User: What surface of the target does this minibinder cover?

Reply: It lays a three-stranded sheet across the helices and a short stretch of strand of a RelE/ParE family toxin, from a type II toxin-antitoxin system of an unclassified Rhizobium. The surface mixes hydrophobic side chains with charged ones. All structures and binding outcomes here come from computational prediction, with nothing measured.

User: The target sequence is: MAEFVVVISDRAKADIAEIVSYLVPRAGRQIAHTYVDEIIDYCLGFSLFPNRGTVVGTKHNMRAVGFNRQATIVFRVGRGQVTILRIFHRGRNIELDEI

The starting binder is: QDVEVDISKKPKYLNVYIYFRGEPYYWFIARGKKLKKQEKLAELAKEKKDPKIVEELIKLANQ

Predicted starting complex, target first:
């Protein structure tokens, strides 16, 4: 298997929906959609380079990486699969034990 | 018009943004085996602005 399958968890999908709801009234649809599209493109790119960012929490295969200084992506690298667990917007303080 | 659908197309997936009365209502990503069916339905929903088609689209996204 040359690539990892990227899976976006239900919780991460909810995080994205919250980002859309937050950004649309503040920045308009065009900016919000561009930002979300870029986050998703970045996450899907984990198929080739999954071991980015830093290991977080008490679990060995969980990692966090920053995107564009405004988002933090928490993900798990497993056998042949990367699972996107959370997407935190605007540099939110992350309680790692809550993941 | 009560429902609006915006679509961002990419080679292997699409992002679908759904609005109800101008407010964000739903977002989903269409990819994989269902991509062609989801794209066709999303484009129809955008064209017709029909809440029933939008409901079908959301149900398909959750299967």
């Amino acid at each position: 298997m040359a690539e990892f399958v990227v899976v976006i968890s239900d919780r991460a999908k909810a995080d994205i929906a919250e980002i859309v709801s937050y950004l649309v009234p503040r920045a308009g649809r065009q900016i919000a959609h561009t930002y979300v599209d870029e986050i998703i493109d970045y996450c899907l790119g984990f198929s080739l380079f999954p071991n980015r960012g830093t290991v977080v929490g008490t679990k060995h295969n969980m990692r966090a990486v920053g995107f564009n200084r405004q988002a933090t992506i928490v993900f798990r690298v497993g056998r042949g699969q990367v699972t996107i667990l959370r997407i935190f917007h605007r540099g939110r303080n992350i309680e790692l034990d809550e993941i | 018009q009560d429902v609006e659908v915006d679509i961002s197309k990419k080679p292997k997936y699409l992002n679908v943004y759904i609005y109800f009365r101008g407010e964000p209502y739903y977002w989903f990503i269409a990819r994989g085996k269902k991509l062609k069916k989801q794209e066709k339905l999303a484009e129809l929903a955008k064209e017709k602005k029909d809440p029933k088609i939008v409901e079908e689209l959301i149900k398909l996204a959750n299967q």

Each step alters the parent, the best design so far. What happens with serine 8 to lysine, tyrosine 17 to asparagine and tyrosine 19 to phenylalanine?

Reply: The binder's Ser8 and Tyr17 hydrogen-bond to target Asp37. Tyr17 also lies against the target's Val20, His33 and Val36 and bonds to the His33 backbone, while Tyr19 touches target Val24, Arg29 and His33, bonding to that histidine too. The variant ranks far worse. No reliable pose emerges, and the three substitutions cannot be judged separately.

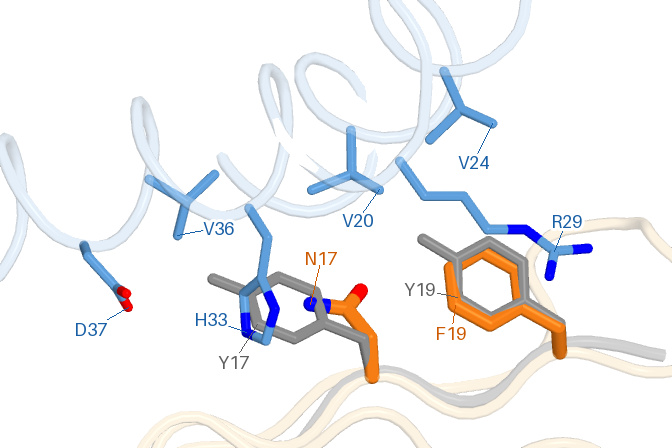
Tyrosine 17 to asparagine and tyrosine 19 to phenylalanine near target Val20, His33 and Asp37, with old side chains gray, new ones orange and target residues blue. In every panel, a dashed line is a polar contact in that particular model; only those that persist from model to model count as bonds in the text.

User: And tyrosine 17 to arginine alone?

Reply: This ring in the binder's middle strand covers target Val20, His33 and Val36. Predicted binding weakens sharply, and the binder has no dependable placement. A flexible, charged chain probably cannot replace a flat ring on that largely nonpolar patch.

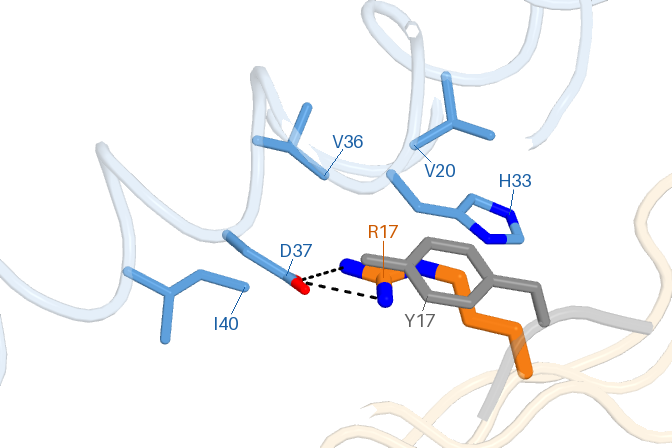
Tyrosine 17 to arginine, with target Val20, His33, Val36 and Asp37.

User: What about tyrosine 19 to glutamate?

Reply: Further along that strand, Tyr19 rests on target Val24, Arg29 and His33. The variant is far inferior by the score, with its docking uncertain. Glutamate could pair with the arginine, but presumably leaves the valine and histidine poorly covered.

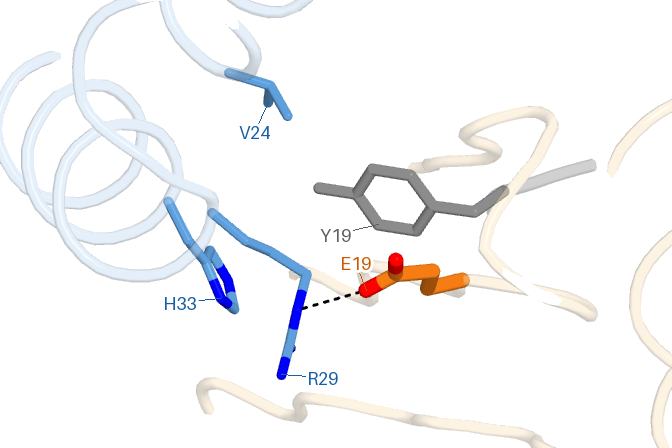
Tyrosine 19 to glutamate beside target Val24, Arg29 and His33.

User: Take glutamate 4 to leucine, tyrosine 13 to phenylalanine and tyrosine 17 to phenylalanine.

Reply: Glu4 forms a salt bridge with target Arg29. Tyr13 sits on target Ile40 and Leu44 and bonds to Asp41, and Tyr17 bonds to target His33 and Asp37. The modelled interface deteriorates greatly. Leu4 merely leans on the arginine, and both phenylalanines keep their packing but lose the hydrogen bonds. Extra contacts from the binder's Trp27 and Ile29 apparently cannot offset the combined polar losses.

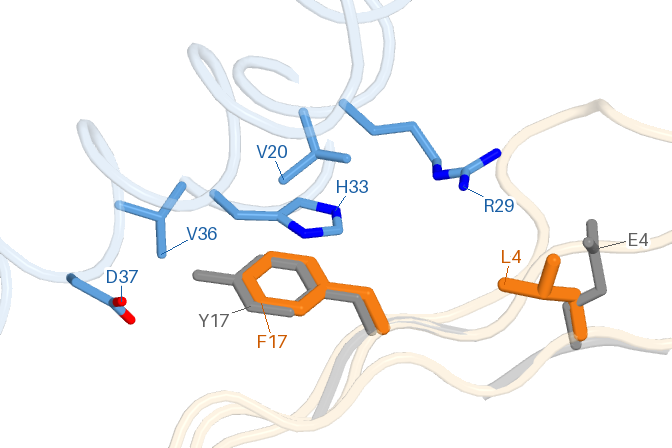
Tyrosine 17 to phenylalanine and glutamate 4 to leucine, with target Arg29, His33 and Asp37.

User: How does lysine 10 to arginine fare?

Reply: Lys10, on the first strand, lies against target Asp37 and pairs with Asp41. This variant ranks better and becomes the parent. Arg10 keeps both contacts, while the binder's Tyr13 gains packing on Asp41 and a hydrogen bond to the Asp37 backbone. Arginine's broad charged group may suit this acidic patch and help settle the nearby tyrosine.

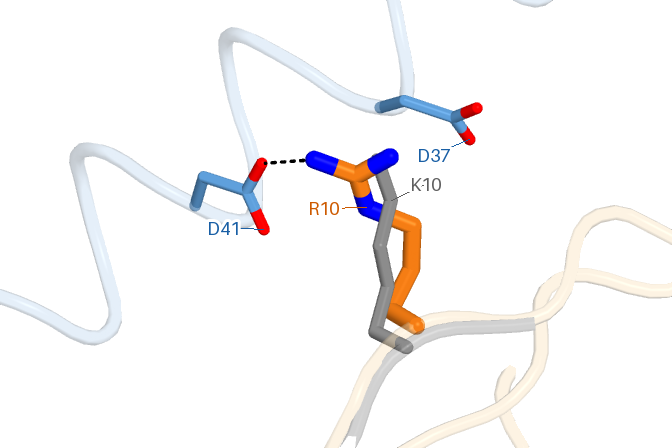
Lysine 10 to arginine next to target Asp37 and Asp41.

User: Then arginine 10 to serine?

Reply: Arg10 spans target Asp37 and Asp41. Replacing it is predicted to weaken binding greatly. Ser10 makes no lasting contact, and the binder's Tyr13 loses its backbone bond, suggesting that position 10 needs both reach and positive charge.

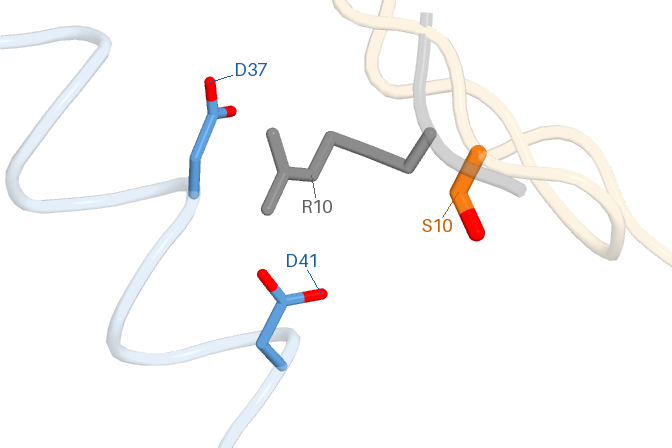
Arginine 10 to serine, with target Asp37 and Asp41.

User: What does glutamate 43 to lysine do?

Reply: Glu43 is in the binder's first helix and has no consistent target contact. The ranking is essentially unchanged, so the parent stays. Lys43 is equally uninvolved, which probably explains why the reversed charge matters so little.

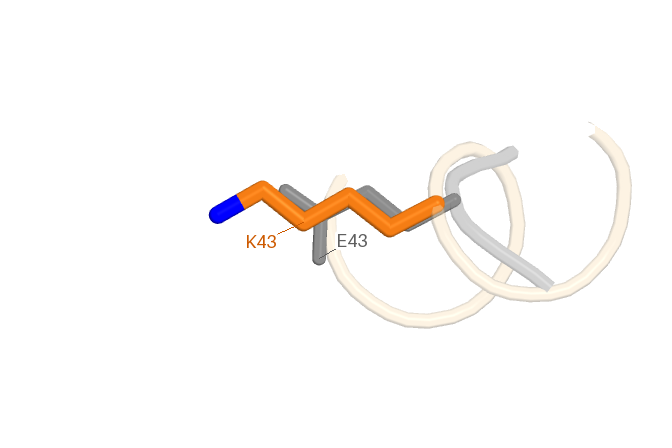
Glutamate 43 to lysine, with no target residue close enough to draw.

User: And lysine 37 to glutamate?

Reply: The binder's Lys37, in the same helix, also stays clear of the target. By the score, the variant is level with the parent and is not kept. Glu37 finds no partner on the target either.

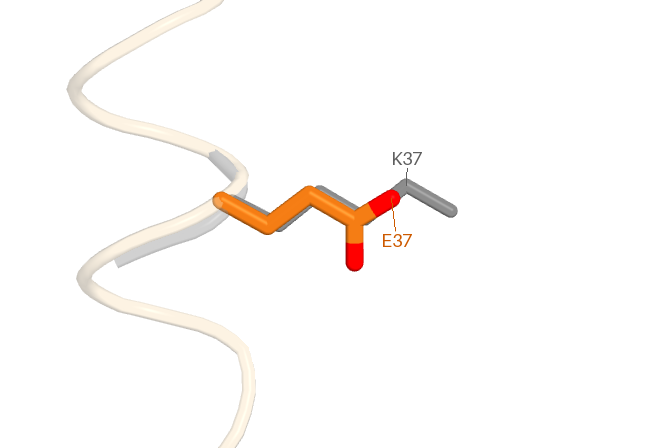
Lysine 37 to glutamate, with no target residue near enough to show.

User: Consider tyrosine 13 to phenylalanine, tyrosine 19 to tryptophan and isoleucine 29 to tryptophan.

Reply: Tyr13 bonds to target Asp37 and Asp41, Tyr19 covers target Val24, Arg29 and His33, and the binder's Ile29 touches target Ile40. The result ranks far worse, and no convincing complex forms. Two bulky tryptophans may crowd the sheet's face, or the lost hydroxyls may matter; this step cannot tell which.

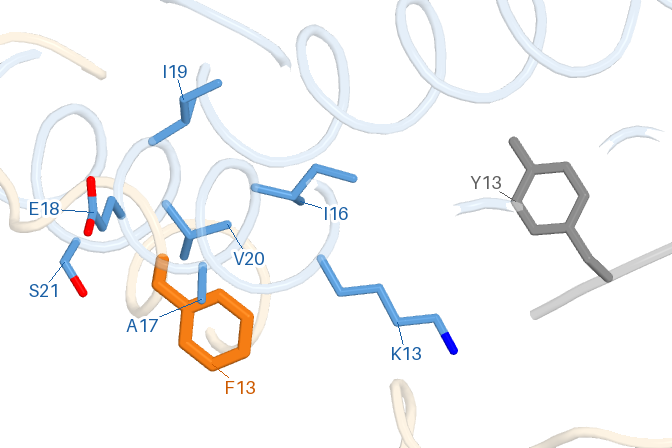
Tyrosine 13 to phenylalanine, with the variant laid onto the earlier design's pose and target Lys13, Ile16, Ala17 and Val20 drawn.

User: What about proline 24 to leucine?

Reply: Pro24, on the third strand, touches target Ser21 and Val24. The modelled interface holds about steady, and proline stays. Leu24 reaches target Ala17 and Val20 instead, while the binder's Tyr17 loses its bond to Asp37. It looks like a roughly even trade.

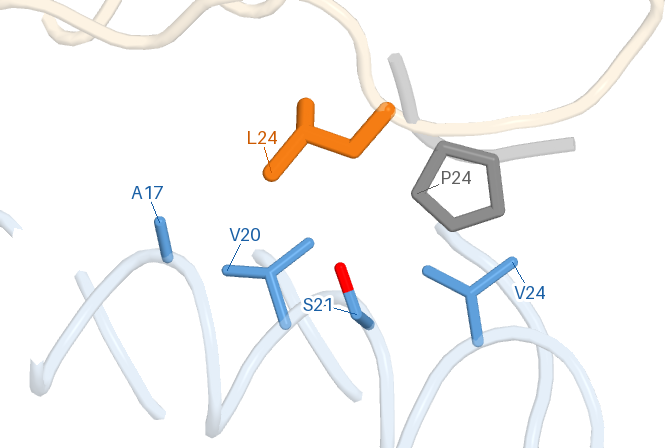
Proline 24 to leucine, with target Ala17, Val20, Ser21 and Val24.

User: And tyrosine 19 to asparagine?

Reply: Tyr19 both packs against and hydrogen-bonds to target His33, besides touching Val24 and Arg29. The substitution ranks far worse and leaves the pose unresolved. Asparagine can form hydrogen bonds but, like glutamate, lacks the broad ring that this spot seems to need.

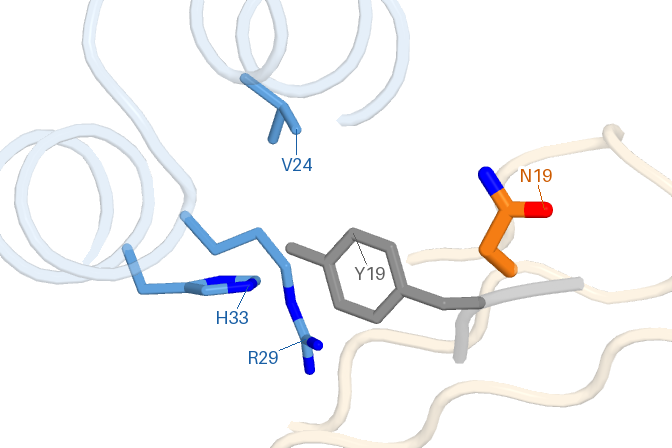
Tyrosine 19 to asparagine near target Val24, Arg29 and His33.

User: What comes of glutamate 4 to aspartate, arginine 10 to aspartate and tyrosine 17 to phenylalanine?

Reply: Glu4 pairs with target Arg29, Arg10 with target Asp41, and Tyr17 bonds to target His33 and Asp37. Together the substitutions are predicted to weaken binding substantially. Asp4 retains the salt bridge, and Phe17 packs without hydrogen bonds. Asp10 puts a negative charge beside Asp41, a plausible cause given the serine result, though it is not isolated here.

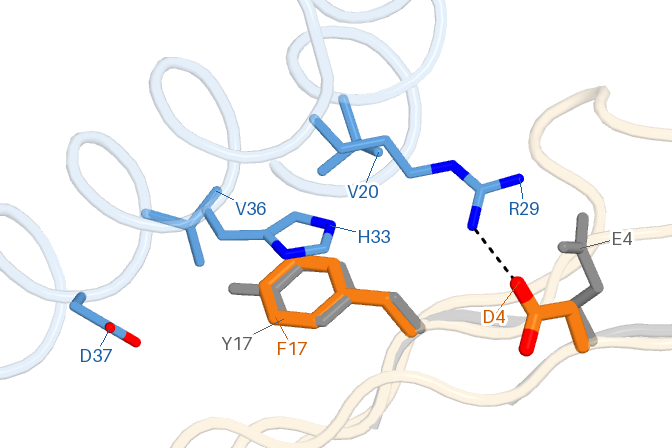
Tyrosine 17 to phenylalanine and glutamate 4 to aspartate, with target Val20, Arg29 and His33.

User: Next is tyrosine 13 to phenylalanine, tyrosine 19 to arginine and arginine 31 to serine.

Reply: Tyr13 bonds to target Asp37 and Asp41, and Tyr19 to target His33. Arg31, in a binder loop, bonds to the backbone of target Val6. The modelled interface deteriorates markedly. Phe13 only packs, Ser31 loses contact, and Arg19 brings a like charge up to target Arg29, whose salt bridge with binder Glu4 disappears. Any of these could contribute.

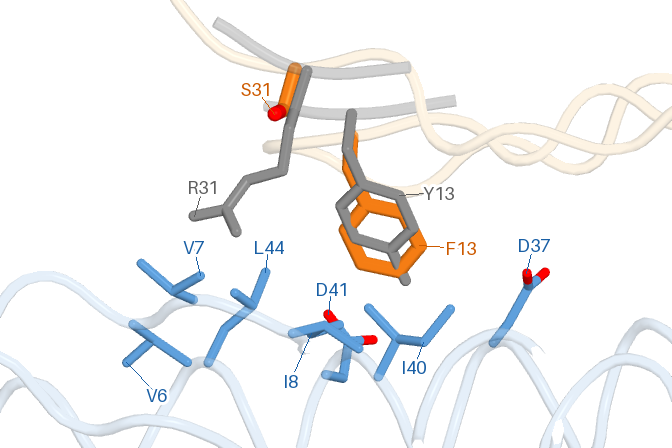
Tyrosine 13 to phenylalanine and arginine 31 to serine, with target Val6, Asp37, Ile40 and Asp41.

User: How about aspartate 6 to glutamate, tyrosine 13 to arginine and arginine 31 to tyrosine?

Reply: Asp6 pairs with target Arg29 and touches His33, Tyr13 covers target Ile40, Asp41 and Leu44, and Arg31 holds the target's Val6 backbone. This combination is inferior by the score. Glu6 preserves its contacts, and Arg13 forms salt bridges with target Asp37 and Asp41 but leaves Leu44. Tyr31 only grazes the target's strand. The lost packing and backbone bond may outweigh the new charge pairs.

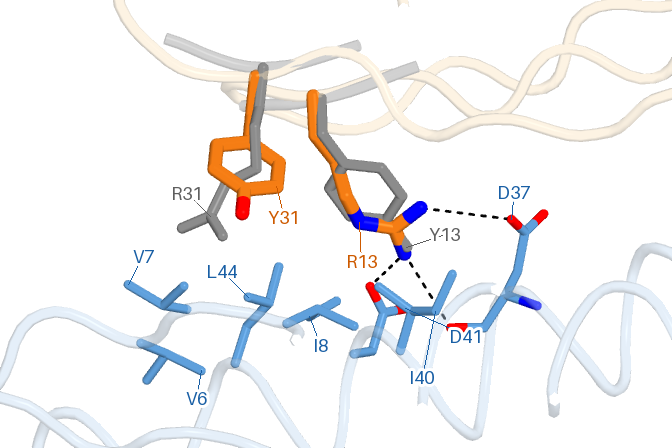
Tyrosine 13 to arginine and arginine 31 to tyrosine, with target Val6, Asp37, Asp41 and Leu44.

User: What does proline 24 to isoleucine give?

Reply: Pro24 rests on target Ser21 and Val24. The variant ranks worse. Ile24 touches target Val20 and Ser21, giving up Val24. Leucine also gave up that valine without a net penalty, so the contacts do not explain the difference; isoleucine's branching near the backbone may fit less easily.

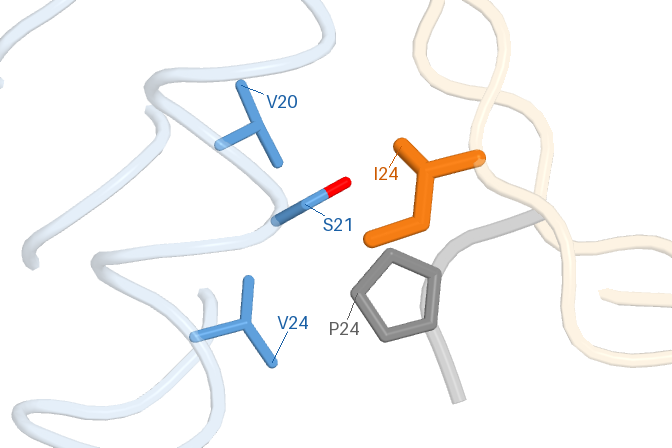
Proline 24 to isoleucine beside target Val20, Ser21 and Val24.

User: And lysine 36 to glutamate, glutamine 38 to isoleucine and glutamate 43 to lysine?

Reply: All three sit in the binder's first helix, without steady target contacts. The variant is superior by the score and becomes the parent. The new residues do not engage the target either, and binder Tyr17 loses its bond to Asp37 while Trp27 leaves Ile40. The contacts therefore offer no explanation. An effect on the binder's own fold is possible, but no single substitution can be credited, and Lys43 alone made little difference.

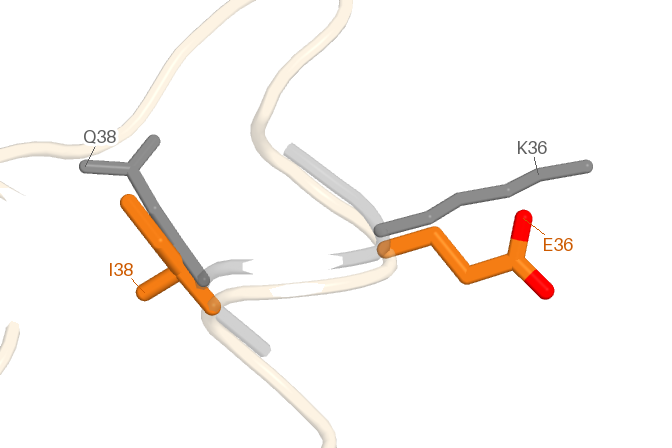
Lysine 36 to glutamate and glutamine 38 to isoleucine, with no target residue within drawing range.

User: What happens with tyrosine 17 to asparagine by itself?

Reply: In this parent, Tyr17 simply lies against target Val20 and His33. Predicted binding becomes much weaker. Asn17 touches and bonds to His33 but misses Val20, and binder Ile29 loses target Ile40. The ring's coverage seems to be worth more than a new hydrogen bond.

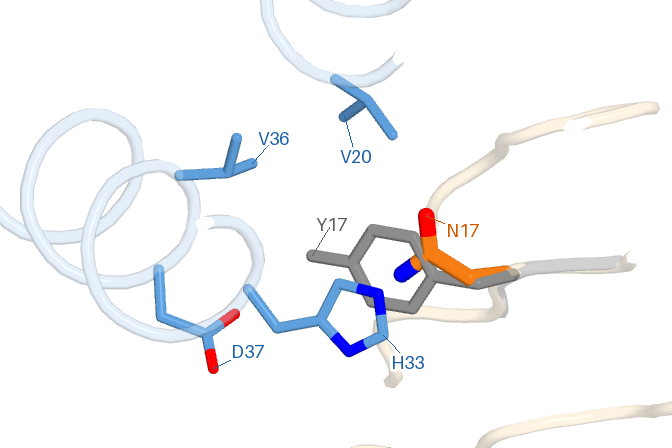
Tyrosine 17 to asparagine, with target Val20, His33 and Val36.

User: Take tyrosine 17 to phenylalanine, tyrosine 19 to glutamate and arginine 31 to glutamine.

Reply: Tyr17 covers target Val20 and His33, Tyr19 covers target Val24, Arg29 and His33, and Arg31 bonds to target Val6. The variant ranks far worse. Phe17 keeps its packing and adds target Val36, while Gln31 just brushes target Leu44. Glu19 pairs with target Arg29, but binder Glu4 and Asp6 both lose their salt bridges to it. Glu19 is a likely contributor, since it was very costly alone.

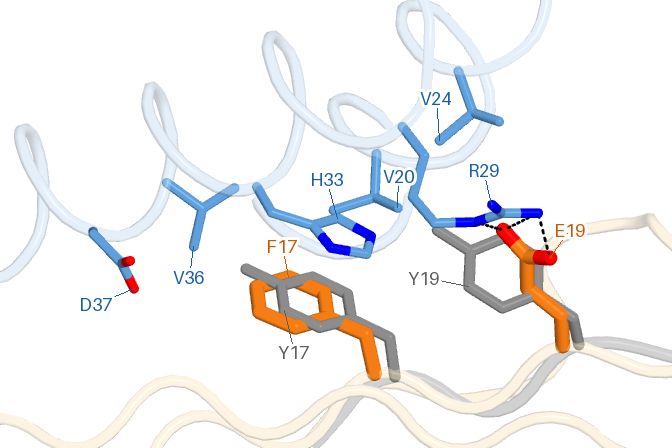
Tyrosine 17 to phenylalanine and tyrosine 19 to glutamate, with target Val20, Val24, Arg29 and His33.

User: Which design is best overall?

Reply: The one carrying lysine 10 to arginine, lysine 36 to glutamate, glutamine 38 to isoleucine and glutamate 43 to lysine. It ranks far better than the start, and its interface is predicted with confidence.

Its sequence is: QDVEVDISKRPKYLNVYIYFRGEPYYWFIARGKKLEKIEKLAKLAKEKKDPKIVEELIKLANQ

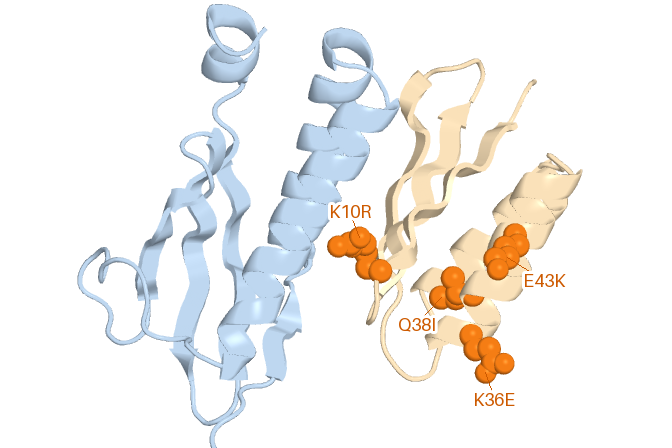
The whole final complex, with the target pale blue, the binder pale orange and side chains that differ from the start as orange spheres.

User: So what does this target want from a binder?

Reply: The predictions favor an aromatic middle strand flanked by complementary charges. The clearest evidence supports binder Tyr17 over target Val20 and His33, Tyr19 over target Val24, Arg29 and His33, and a long positive side chain at position 10, preferably arginine, against target Asp37 and Asp41.

Other contacts look worth keeping, though none is tested alone. Binder Tyr13 combines packing on target Ile40 and Leu44 with hydrogen bonds to the two aspartates. Glu4 and Asp6 pair with target Arg29, Ser8 and Asn15 bond to target Asp37, and Arg31 holds the target's Val6 backbone. On the third strand, Trp27 covers target Lys13, Ile16 and Ala17, and Ile29 meets target Ile40.

Binder position 24 accepts proline or leucine more readily than isoleucine, and the first helix has room for change. The predictions disfavor small polar or charged replacements for the rings at 17 and 19, a short or acidic residue at 10, and combinations that strip several hydrogen bonds and salt bridges at once.